Scientist: The target is a DUF1311 domain-containing protein from Bacteroidota.

Its sequence is: MKNTLFILSLIPYFATFGQTQAEMNEEAKKAHSLADKEMTLVYKTLMSNLTTQGEKDLLLAAQRAWITYKEAHCKALAHQYEGGSMMPLIYYNCLEEMTRQRMEQLNAYGQ

The starting minibinder is: DNVEEAKELLEKIVYMFFYFLKKGNLPKAEEELKKAKEVLEKHPEIVTPGLVRLLEYFEKLLEKSKEKADQ

Predicted starting complex, target first:
């Protein structure tokens, strides 16, 4: 009875899931791309509201450093888990999460 | 064999964890994370420091999602 119930629950589970691993990897890549575009808009809005060139120069430097850090960090994270198909999933989810956190920082900065 | 089957199961669990996390189904995402830990307990031969850090990262993602849900 337990084995029969387990098998039946697995079948509907896969059907409800509805996505392949490749599709989930691509979706993660697109989700990061969207978050990146949203963050860029937040950054440009903040930049346009700054009144001195000194403030603008510091924000530009911070943003460039942050982009470099985000990519390096997420590559290091994904590489630690040496598992072919999981590396893109981990990499792009890491990028999206960090990018959304950055948007929060940029929004707080403008206050 | 048994090692390869455990690795394949773990991979599917990781994909299901992200699926439920992205859908906001935190109880189901937490359930998948517990399943992943059980696989590692049953198959210590597949455990690596990188895999341990991956699970710690998933725990942090789940905790952040729970905090947002409580707001």

Every structure and outcome here is a model's prediction, with none measured in an experiment.

What happens if the binder takes two swaps, Lys22 to Tyr in helix 1 and Lys68 to Ile in helix 3?

Colleague: Predicted affinity decreases sharply, so the starting design remains the template, the one each candidate is built on. Binder Lys22 has a hydrogen bond to target Asn93 and a salt bridge with target Glu96. Tyrosine cannot supply that positive charge, which may be the problem. But the model cannot place this candidate reliably, so its contacts are unknown, and neither swap is isolated.

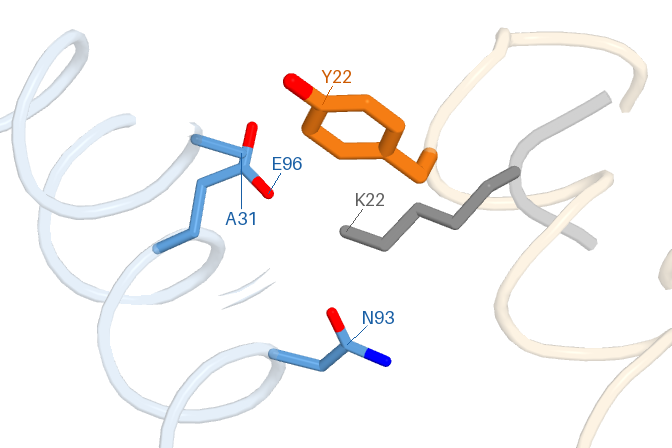
Binder Lys22 to Tyr near target Asn93 and Glu96, with the old side chain gray, the new one orange and target residues blue. Throughout, dashed lines are the polar contacts of just the one model drawn; the description keeps to bonds found in a majority of the models.

Scientist: What about Glu5 to Lys with Lys22 to Arg, both in helix 1?

Colleague: That is a predicted gain, and it becomes the template. Binder Arg22 keeps the bonds to target Asn93 and Glu96 and also rests against target Glu27. Binder Arg53 and Leu54 pick up contact with target Gln80. Position 5 has no lasting contact with either side chain, so arginine's longer reach with the same charge is the likelier explanation, though the swaps come together.

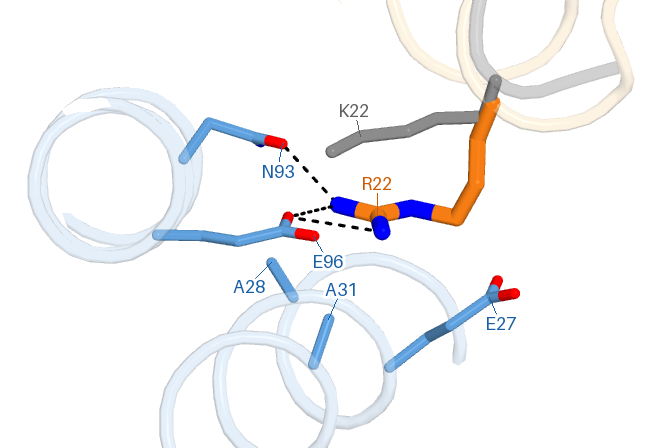
Binder Lys22 to Arg, with target Glu27, Asn93 and Glu96.

Scientist: And Lys68 to His on its own?

Colleague: Computed binding is about the same, and the template stays. Near the end of binder helix 3, lysine and histidine alike only graze target Glu104, so there seems to be little interaction to lose.

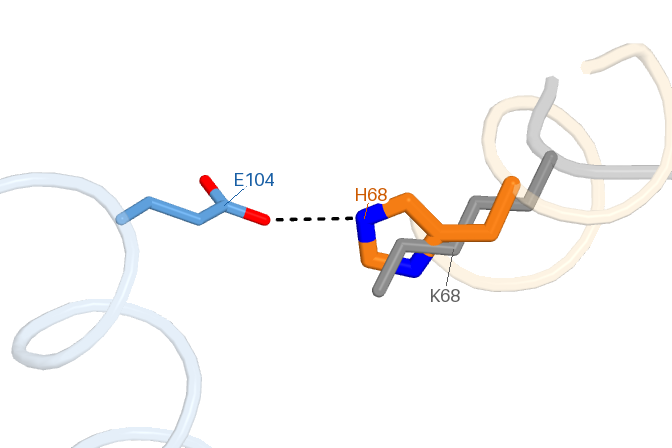
Binder Lys68 to His beside target Glu104.

Scientist: How does Tyr15 to His, in helix 1, fare?

Colleague: It is less likely to bind, by the model, and is not kept. Binder Tyr15 lies against target Gln21, Met24, Asn25, Met86 and Leu89, hydrogen bonding to Asn25 and the backbone of Ser85. The binder shifts with histidine, which meets only target Met24 and Glu27 and hydrogen bonds to the latter. The smaller ring apparently cannot span the site as tyrosine does.

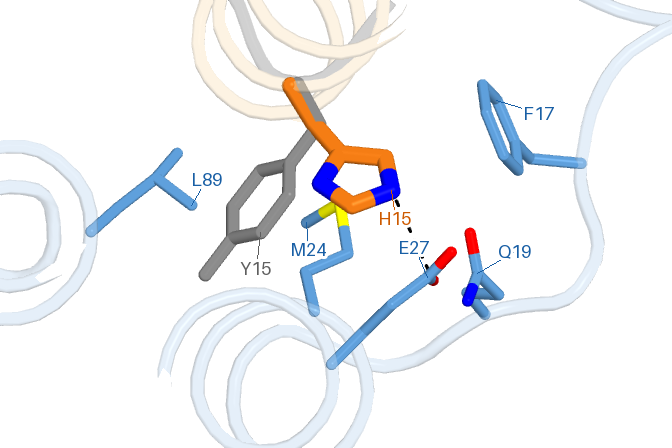
Binder Tyr15 to His near target Met24, Glu27 and Leu89, with the old binder laid onto the new pose.

Scientist: Suppose helix 1 gets Lys7 to Glu and Glu11 to Gln.

Colleague: Computed binding goes down, so the template holds. Binder position 7 loses its faint touch on target Tyr81. Binder Gln11 still meets target Met86 and hydrogen bonds to Ser85, but lacks glutamate's bond to that serine's backbone. The pose moves, and binder Tyr15 loses its bonds to target Asn25 and the Ser85 backbone. Disturbing that polar network may be the cost, whichever swap causes it.

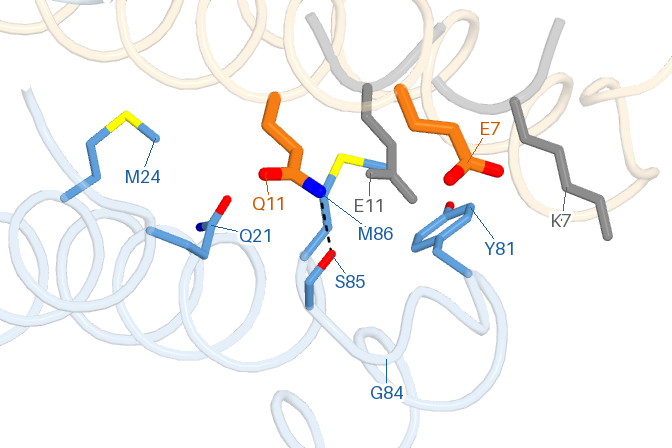
Binder Glu11 to Gln and Lys7 to Glu, with target Tyr81, Ser85 and Met86.

Scientist: What does Lys23 to Arg do, further along that helix?

Colleague: Predicted affinity increases, and Arg23 joins the template. The lysine has no stable partner, whereas arginine forms a salt bridge with target Glu27. Both are positive, so the advantage probably lies in arginine's length and its broad guanidinium group, which pairs well with a carboxylate.

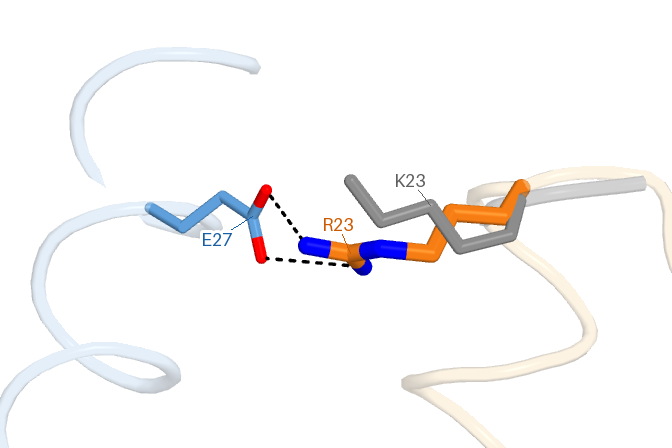
Binder Lys23 to Arg beside target Glu27.

Scientist: How about Lys12 to Trp and Met16 to Ala, a turn apart in helix 1?

Colleague: This candidate is more likely to bind, by the model, and both swaps carry forward. Binder Lys12 only brushes target Tyr13, but tryptophan spreads over target Leu10, Tyr13, Phe17, Gln21 and Met24. Binder position 16 trades contact with target Thr16 for Tyr13 and Phe17. Binder Lys5 and Glu8 now also reach target Phe6, with Lys5 hydrogen bonding to target Asn3. Plausibly the large ring covers a mostly hydrophobic patch while alanine leaves room for the target's rings, but the credit belongs to the pair.

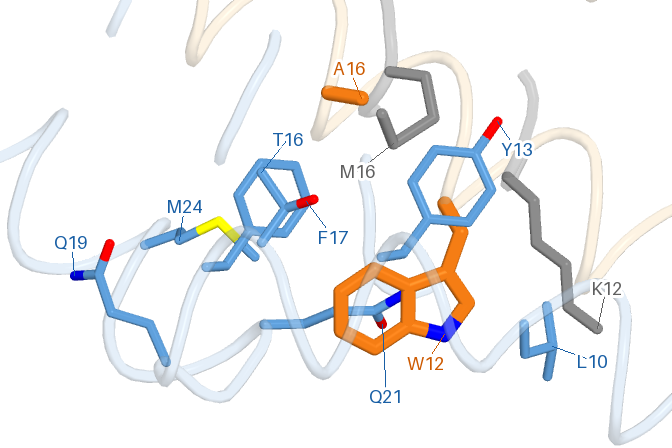
Binder Lys12 to Trp and Met16 to Ala, with target Leu10, Tyr13, Phe17, Gln21 and Met24.

Scientist: Over in helix 3, what comes of Arg53 to Ala?

Colleague: A large predicted loss, so arginine stays. Binder Arg53 lies along target Gln80 and hydrogen bonds to it, while alanine makes no consistent contact. As this is the only swap, it suggests that a long side chain able to donate hydrogen bonds matters here.

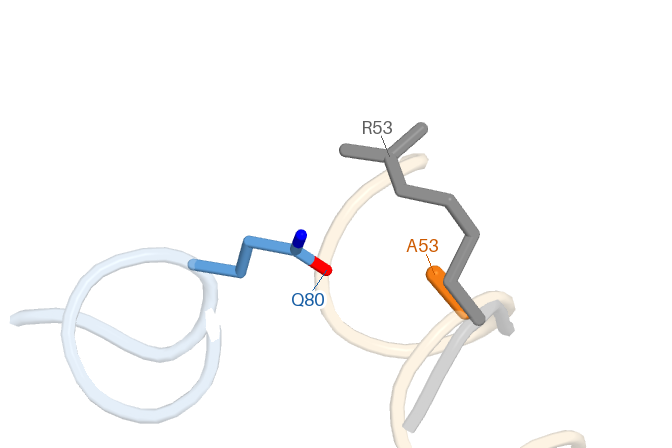
Binder Arg53 to Ala beside target Gln80.

Scientist: And Tyr15 to Leu together with Tyr19 to Val, in helix 1?

Colleague: Computed binding goes down steeply, and neither is kept. Binder Leu15 still touches target Gln21, Met24 and Leu89, but gives up Met86 and, having no hydroxyl, the hydrogen bonds to Asn25 and the Ser85 backbone. Binder Val19 keeps target Phe17 and adds Met24. Taken with the histidine result, that points toward position 15, without clearing valine.

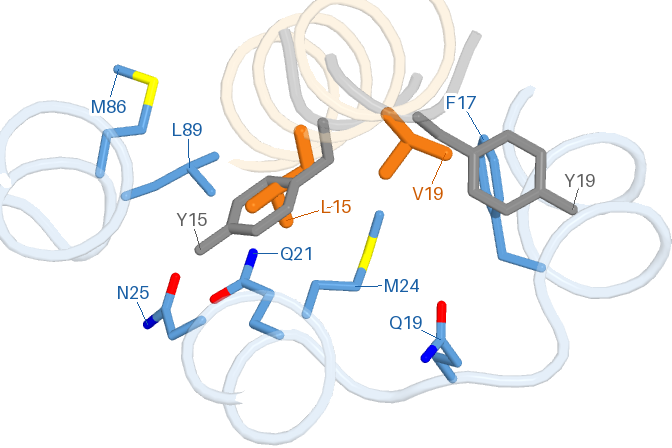
Binder Tyr15 to Leu and Tyr19 to Val, with target Phe17, Met24, Asn25 and Leu89.

Scientist: What if binder Lys7 goes to Arg?

Colleague: Predicted affinity is essentially unchanged, and the template keeps lysine. Either side chain just skims target Tyr81. Binder Glu8 gains contact with target Leu10, to no evident benefit. Unlike at position 23, arginine finds no acidic partner here.

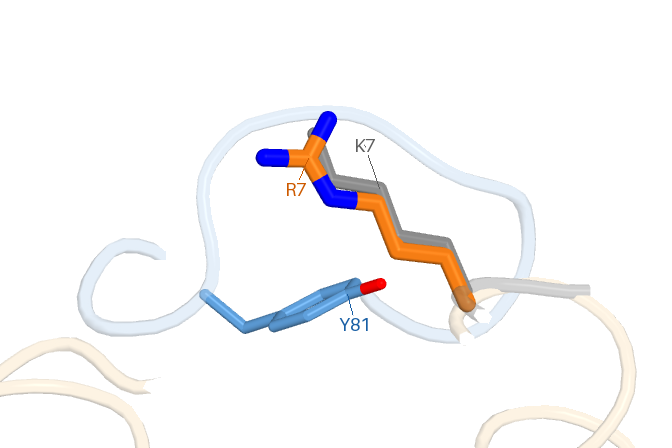
Binder Lys7 to Arg beside target Tyr81.

Scientist: Take Ala16 to Val with Tyr19 to Leu, again in helix 1.

Colleague: By the model, that candidate is much less likely to bind, and it is set aside. Binder Val16 still meets target Tyr13 and Phe17, and binder Leu19 still meets Phe17, so their own contacts do not explain it. Elsewhere, binder Trp12 loses target Phe17, binder Arg23 its salt bridge to target Glu27, and binder Lys5 its bond to target Asn3. Valine is bulkier than alanine and less suited to a helix, so it might disturb the fit.

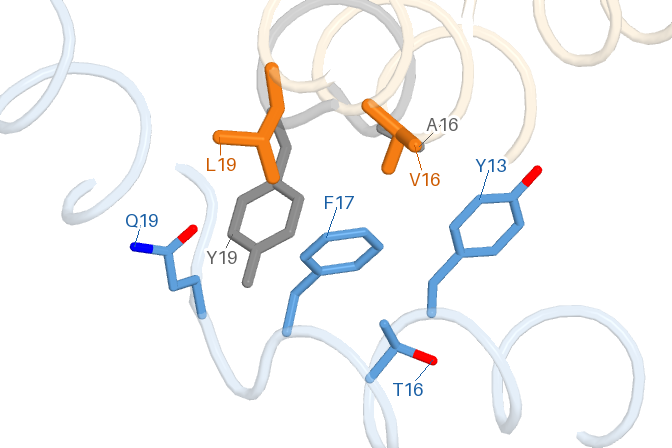
Binder Ala16 to Val and Tyr19 to Leu, with target Tyr13 and Phe17.

Scientist: Where do Glu11 to Tyr and Phe18 to Thr, on the same helix, lead?

Colleague: To a large decrease in predicted affinity, leaving the template as it is. Binder Phe18 sits against target Leu89 and Asn93, whereas the small threonine hardly reaches Asn93. Binder Tyr11 makes broad contact, including hydrogen bonds to target Asn25 and the Gln21 backbone, but binder Tyr15 loses its Asn25 bond and Gln21 contact. The new tyrosine seems to compete for an occupied site, and either swap could be costly.

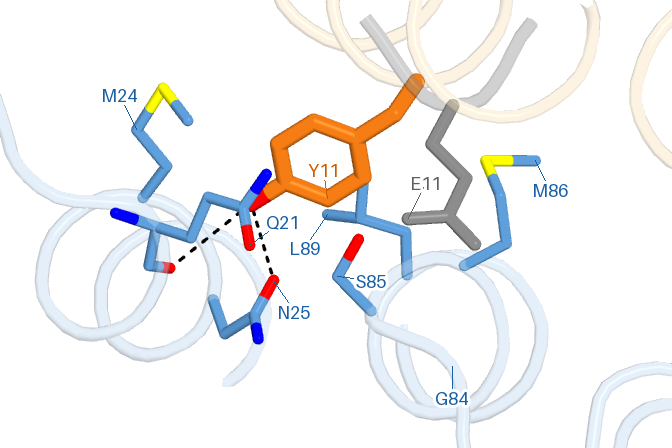
Binder Glu11 to Tyr, with target Gln21, Asn25, Ser85 and Met86.

Scientist: What about Arg23 to Glu in helix 1 and Phe58 to Gln in helix 3?

Colleague: The predicted loss is large, and both are dropped. Neither new side chain holds a contact. Binder position 23 gives up the salt bridge and now carries the same charge as target Glu27, while position 58 gives up hydrophobic packing against target Ile90. Each is a plausible cause.

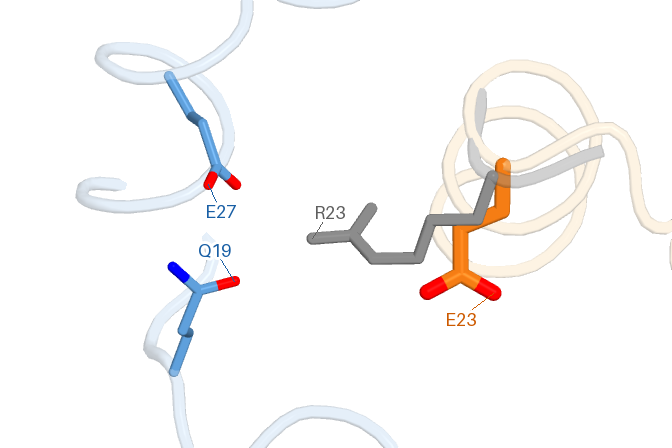
Binder Arg23 to Glu near target Gln19 and Glu27.

Scientist: And Glu32 to Gln in helix 2, with Leu51 to Ala in helix 3?

Colleague: Computed binding falls a long way, so the template stands. Binder Gln32 retains the hydrogen bond to target Tyr13 but no longer nestles against it. Binder Leu51 leans on target Tyr81, which alanine scarcely reaches. Looser packing around these two target tyrosines may be responsible, in unknown shares.

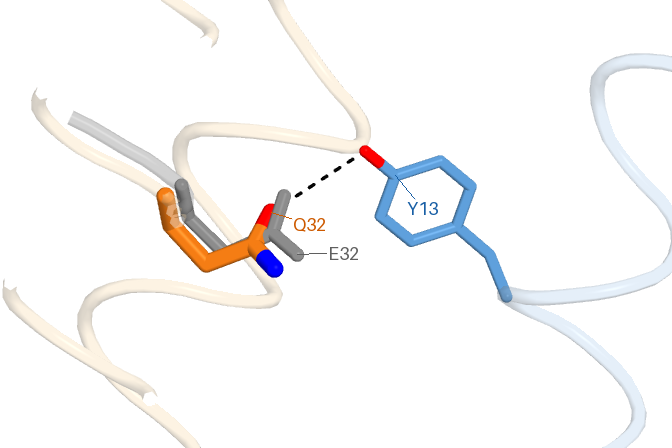
Binder Glu32 to Gln beside target Tyr13.

Scientist: How do Glu8 to Lys in helix 1 and Lys35 to Pro in helix 2 turn out?

Colleague: Predicted affinity decreases greatly, and neither carries forward. Binder position 8 touches target Phe6 either way, and position 35 loses only a glancing contact with target Tyr13, which explains little. Proline lacks the backbone hydrogen a helix needs and may distort the binder. Binder Arg53 also stops packing against target Gln80, and an effect of the charge reversal cannot be excluded.

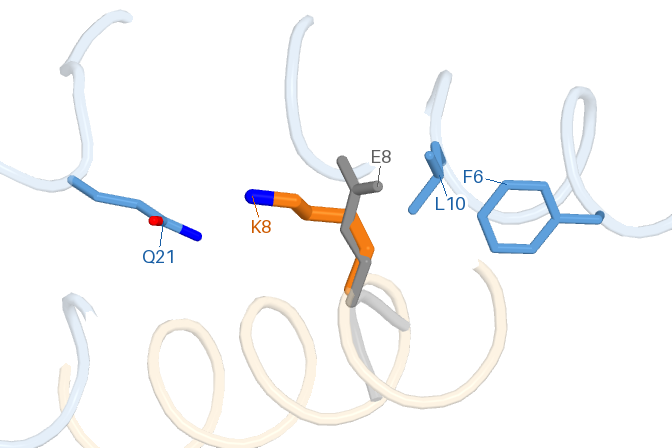
Binder Glu8 to Lys, with target Phe6, Leu10 and Gln21.

Scientist: What does Lys5 to Glu do, restoring the binder's starting residue?

Colleague: Computed binding stays about level, so the template retains Lys5. Both side chains lie against target Phe6 and hydrogen bond to target Asn3, glutamate through the asparagine's backbone. Binder Glu8 also gains a salt bridge with target Lys2. Tolerance of either charge fits the idea that Arg22 drives the earlier predicted gain, although the template now differs.

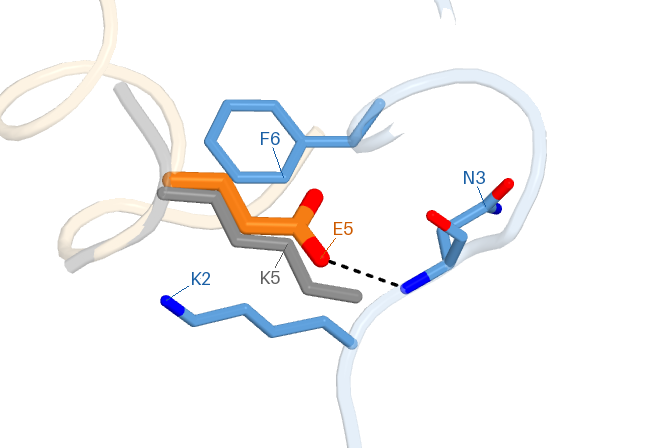
Binder Lys5 to Glu, with target Lys2, Asn3 and Phe6.

Scientist: Suppose we pair Ala16 to Ile in helix 1 with Gly50 to Phe in helix 3.

Colleague: The model makes that far less likely to bind, and the template is unchanged. Binder Phe50 covers target Gln80 and Tyr81, where glycine only grazes Gln80, and binder Ile16 keeps target Tyr13 and Phe17. Some contacts go, including the bond from binder Lys5 to target Asn3, but they give no clear explanation. Both candidates with a branched residue at 16 fare poorly, hinting at limited room, though each has a second swap.

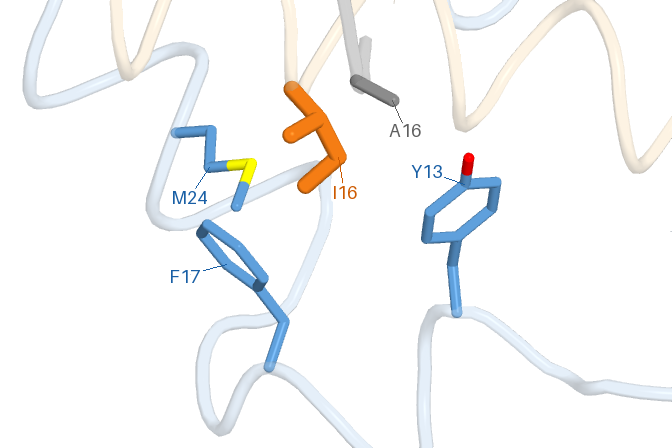
Binder Ala16 to Ile, with target Tyr13, Phe17 and Met24.

Scientist: What about Trp12 to His in helix 1 and Leu54 to Trp in helix 3?

Colleague: Computed binding goes up, and this becomes the template. Binder Leu54 touches target Leu77, Gln80, Tyr81 and Ile90. Tryptophan keeps Tyr81 and Ile90, adds target Ala78, Met86 and Met87, and hydrogen bonds to the Leu77 backbone. Its broad ring with a hydrogen bond donor seems well matched to that hydrophobic site. Binder His12 covers less than tryptophan, keeping target Leu10 and Tyr13 and adding Phe14. Position 54 looks the likelier source of the gain, but no candidate separates the two.

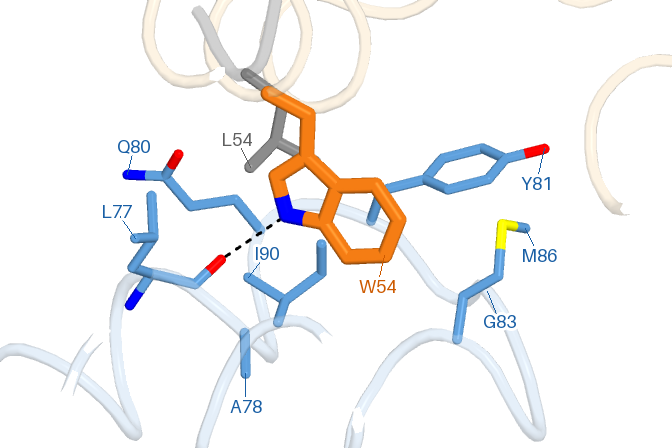
Binder Leu54 to Trp, with target Leu77, Ala78, Tyr81, Met86 and Ile90.

Scientist: Which design is best overall?

Colleague: That one, with predicted binding far above the start and a confidently modelled interface. Relative to the start, it carries Glu5 to Lys, Lys12 to His, Met16 to Ala, Lys22 to Arg, Lys23 to Arg and Leu54 to Trp.

Its sequence is: DNVEKAKELLEHIVYAFFYFLRRGNLPKAEEELKKAKEVLEKHPEIVTPGLVRWLEYFEKLLEKSKEKADQ

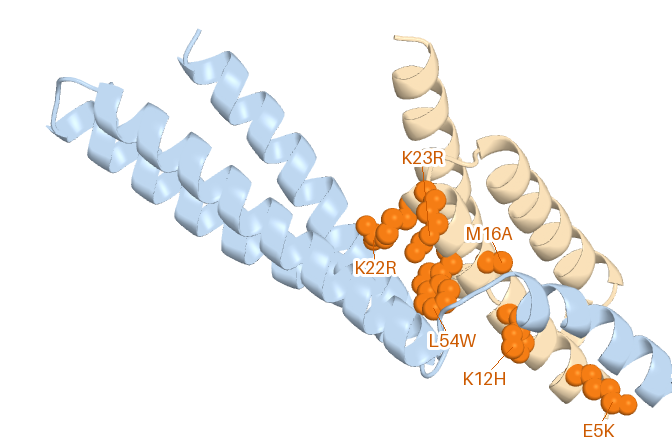
The whole final complex, with the target pale blue, the binder pale orange and side chains that differ from the start as orange spheres.

Scientist: So what does this target want from a binder?

Colleague: The predictions favor hydrophobic packing from binder helices 1 and 3, supported by specific polar bonds. Single swaps give the firmest evidence: tyrosine at binder position 15 for target Asn25 and Ser85, arginine at 23 for target Glu27, and arginine at 53 for target Gln80.

Paired swaps suggest the rest. In helix 1, the predictions favor glutamate at 11 for target Ser85, a ring at 12 and a small residue at 16 around target Tyr13, phenylalanine at 18 for target Leu89, and arginine at 22 for target Asn93 and Glu96. Helix 2 contributes glutamate at 32 for target Tyr13. Helix 3 does best with leucine at 51, tryptophan at 54 and phenylalanine at 58, over the target's Tyr81, Met86 and Ile90 surface.

Binder positions 5, 7 and 68 tolerate the single swaps tried. The predictions argue against shrinking Tyr15 or Arg53 and, less directly, against removing positive charge at 22 or 23, branched residues at 16, proline within helix 2, and a new ring that competes with Tyr15.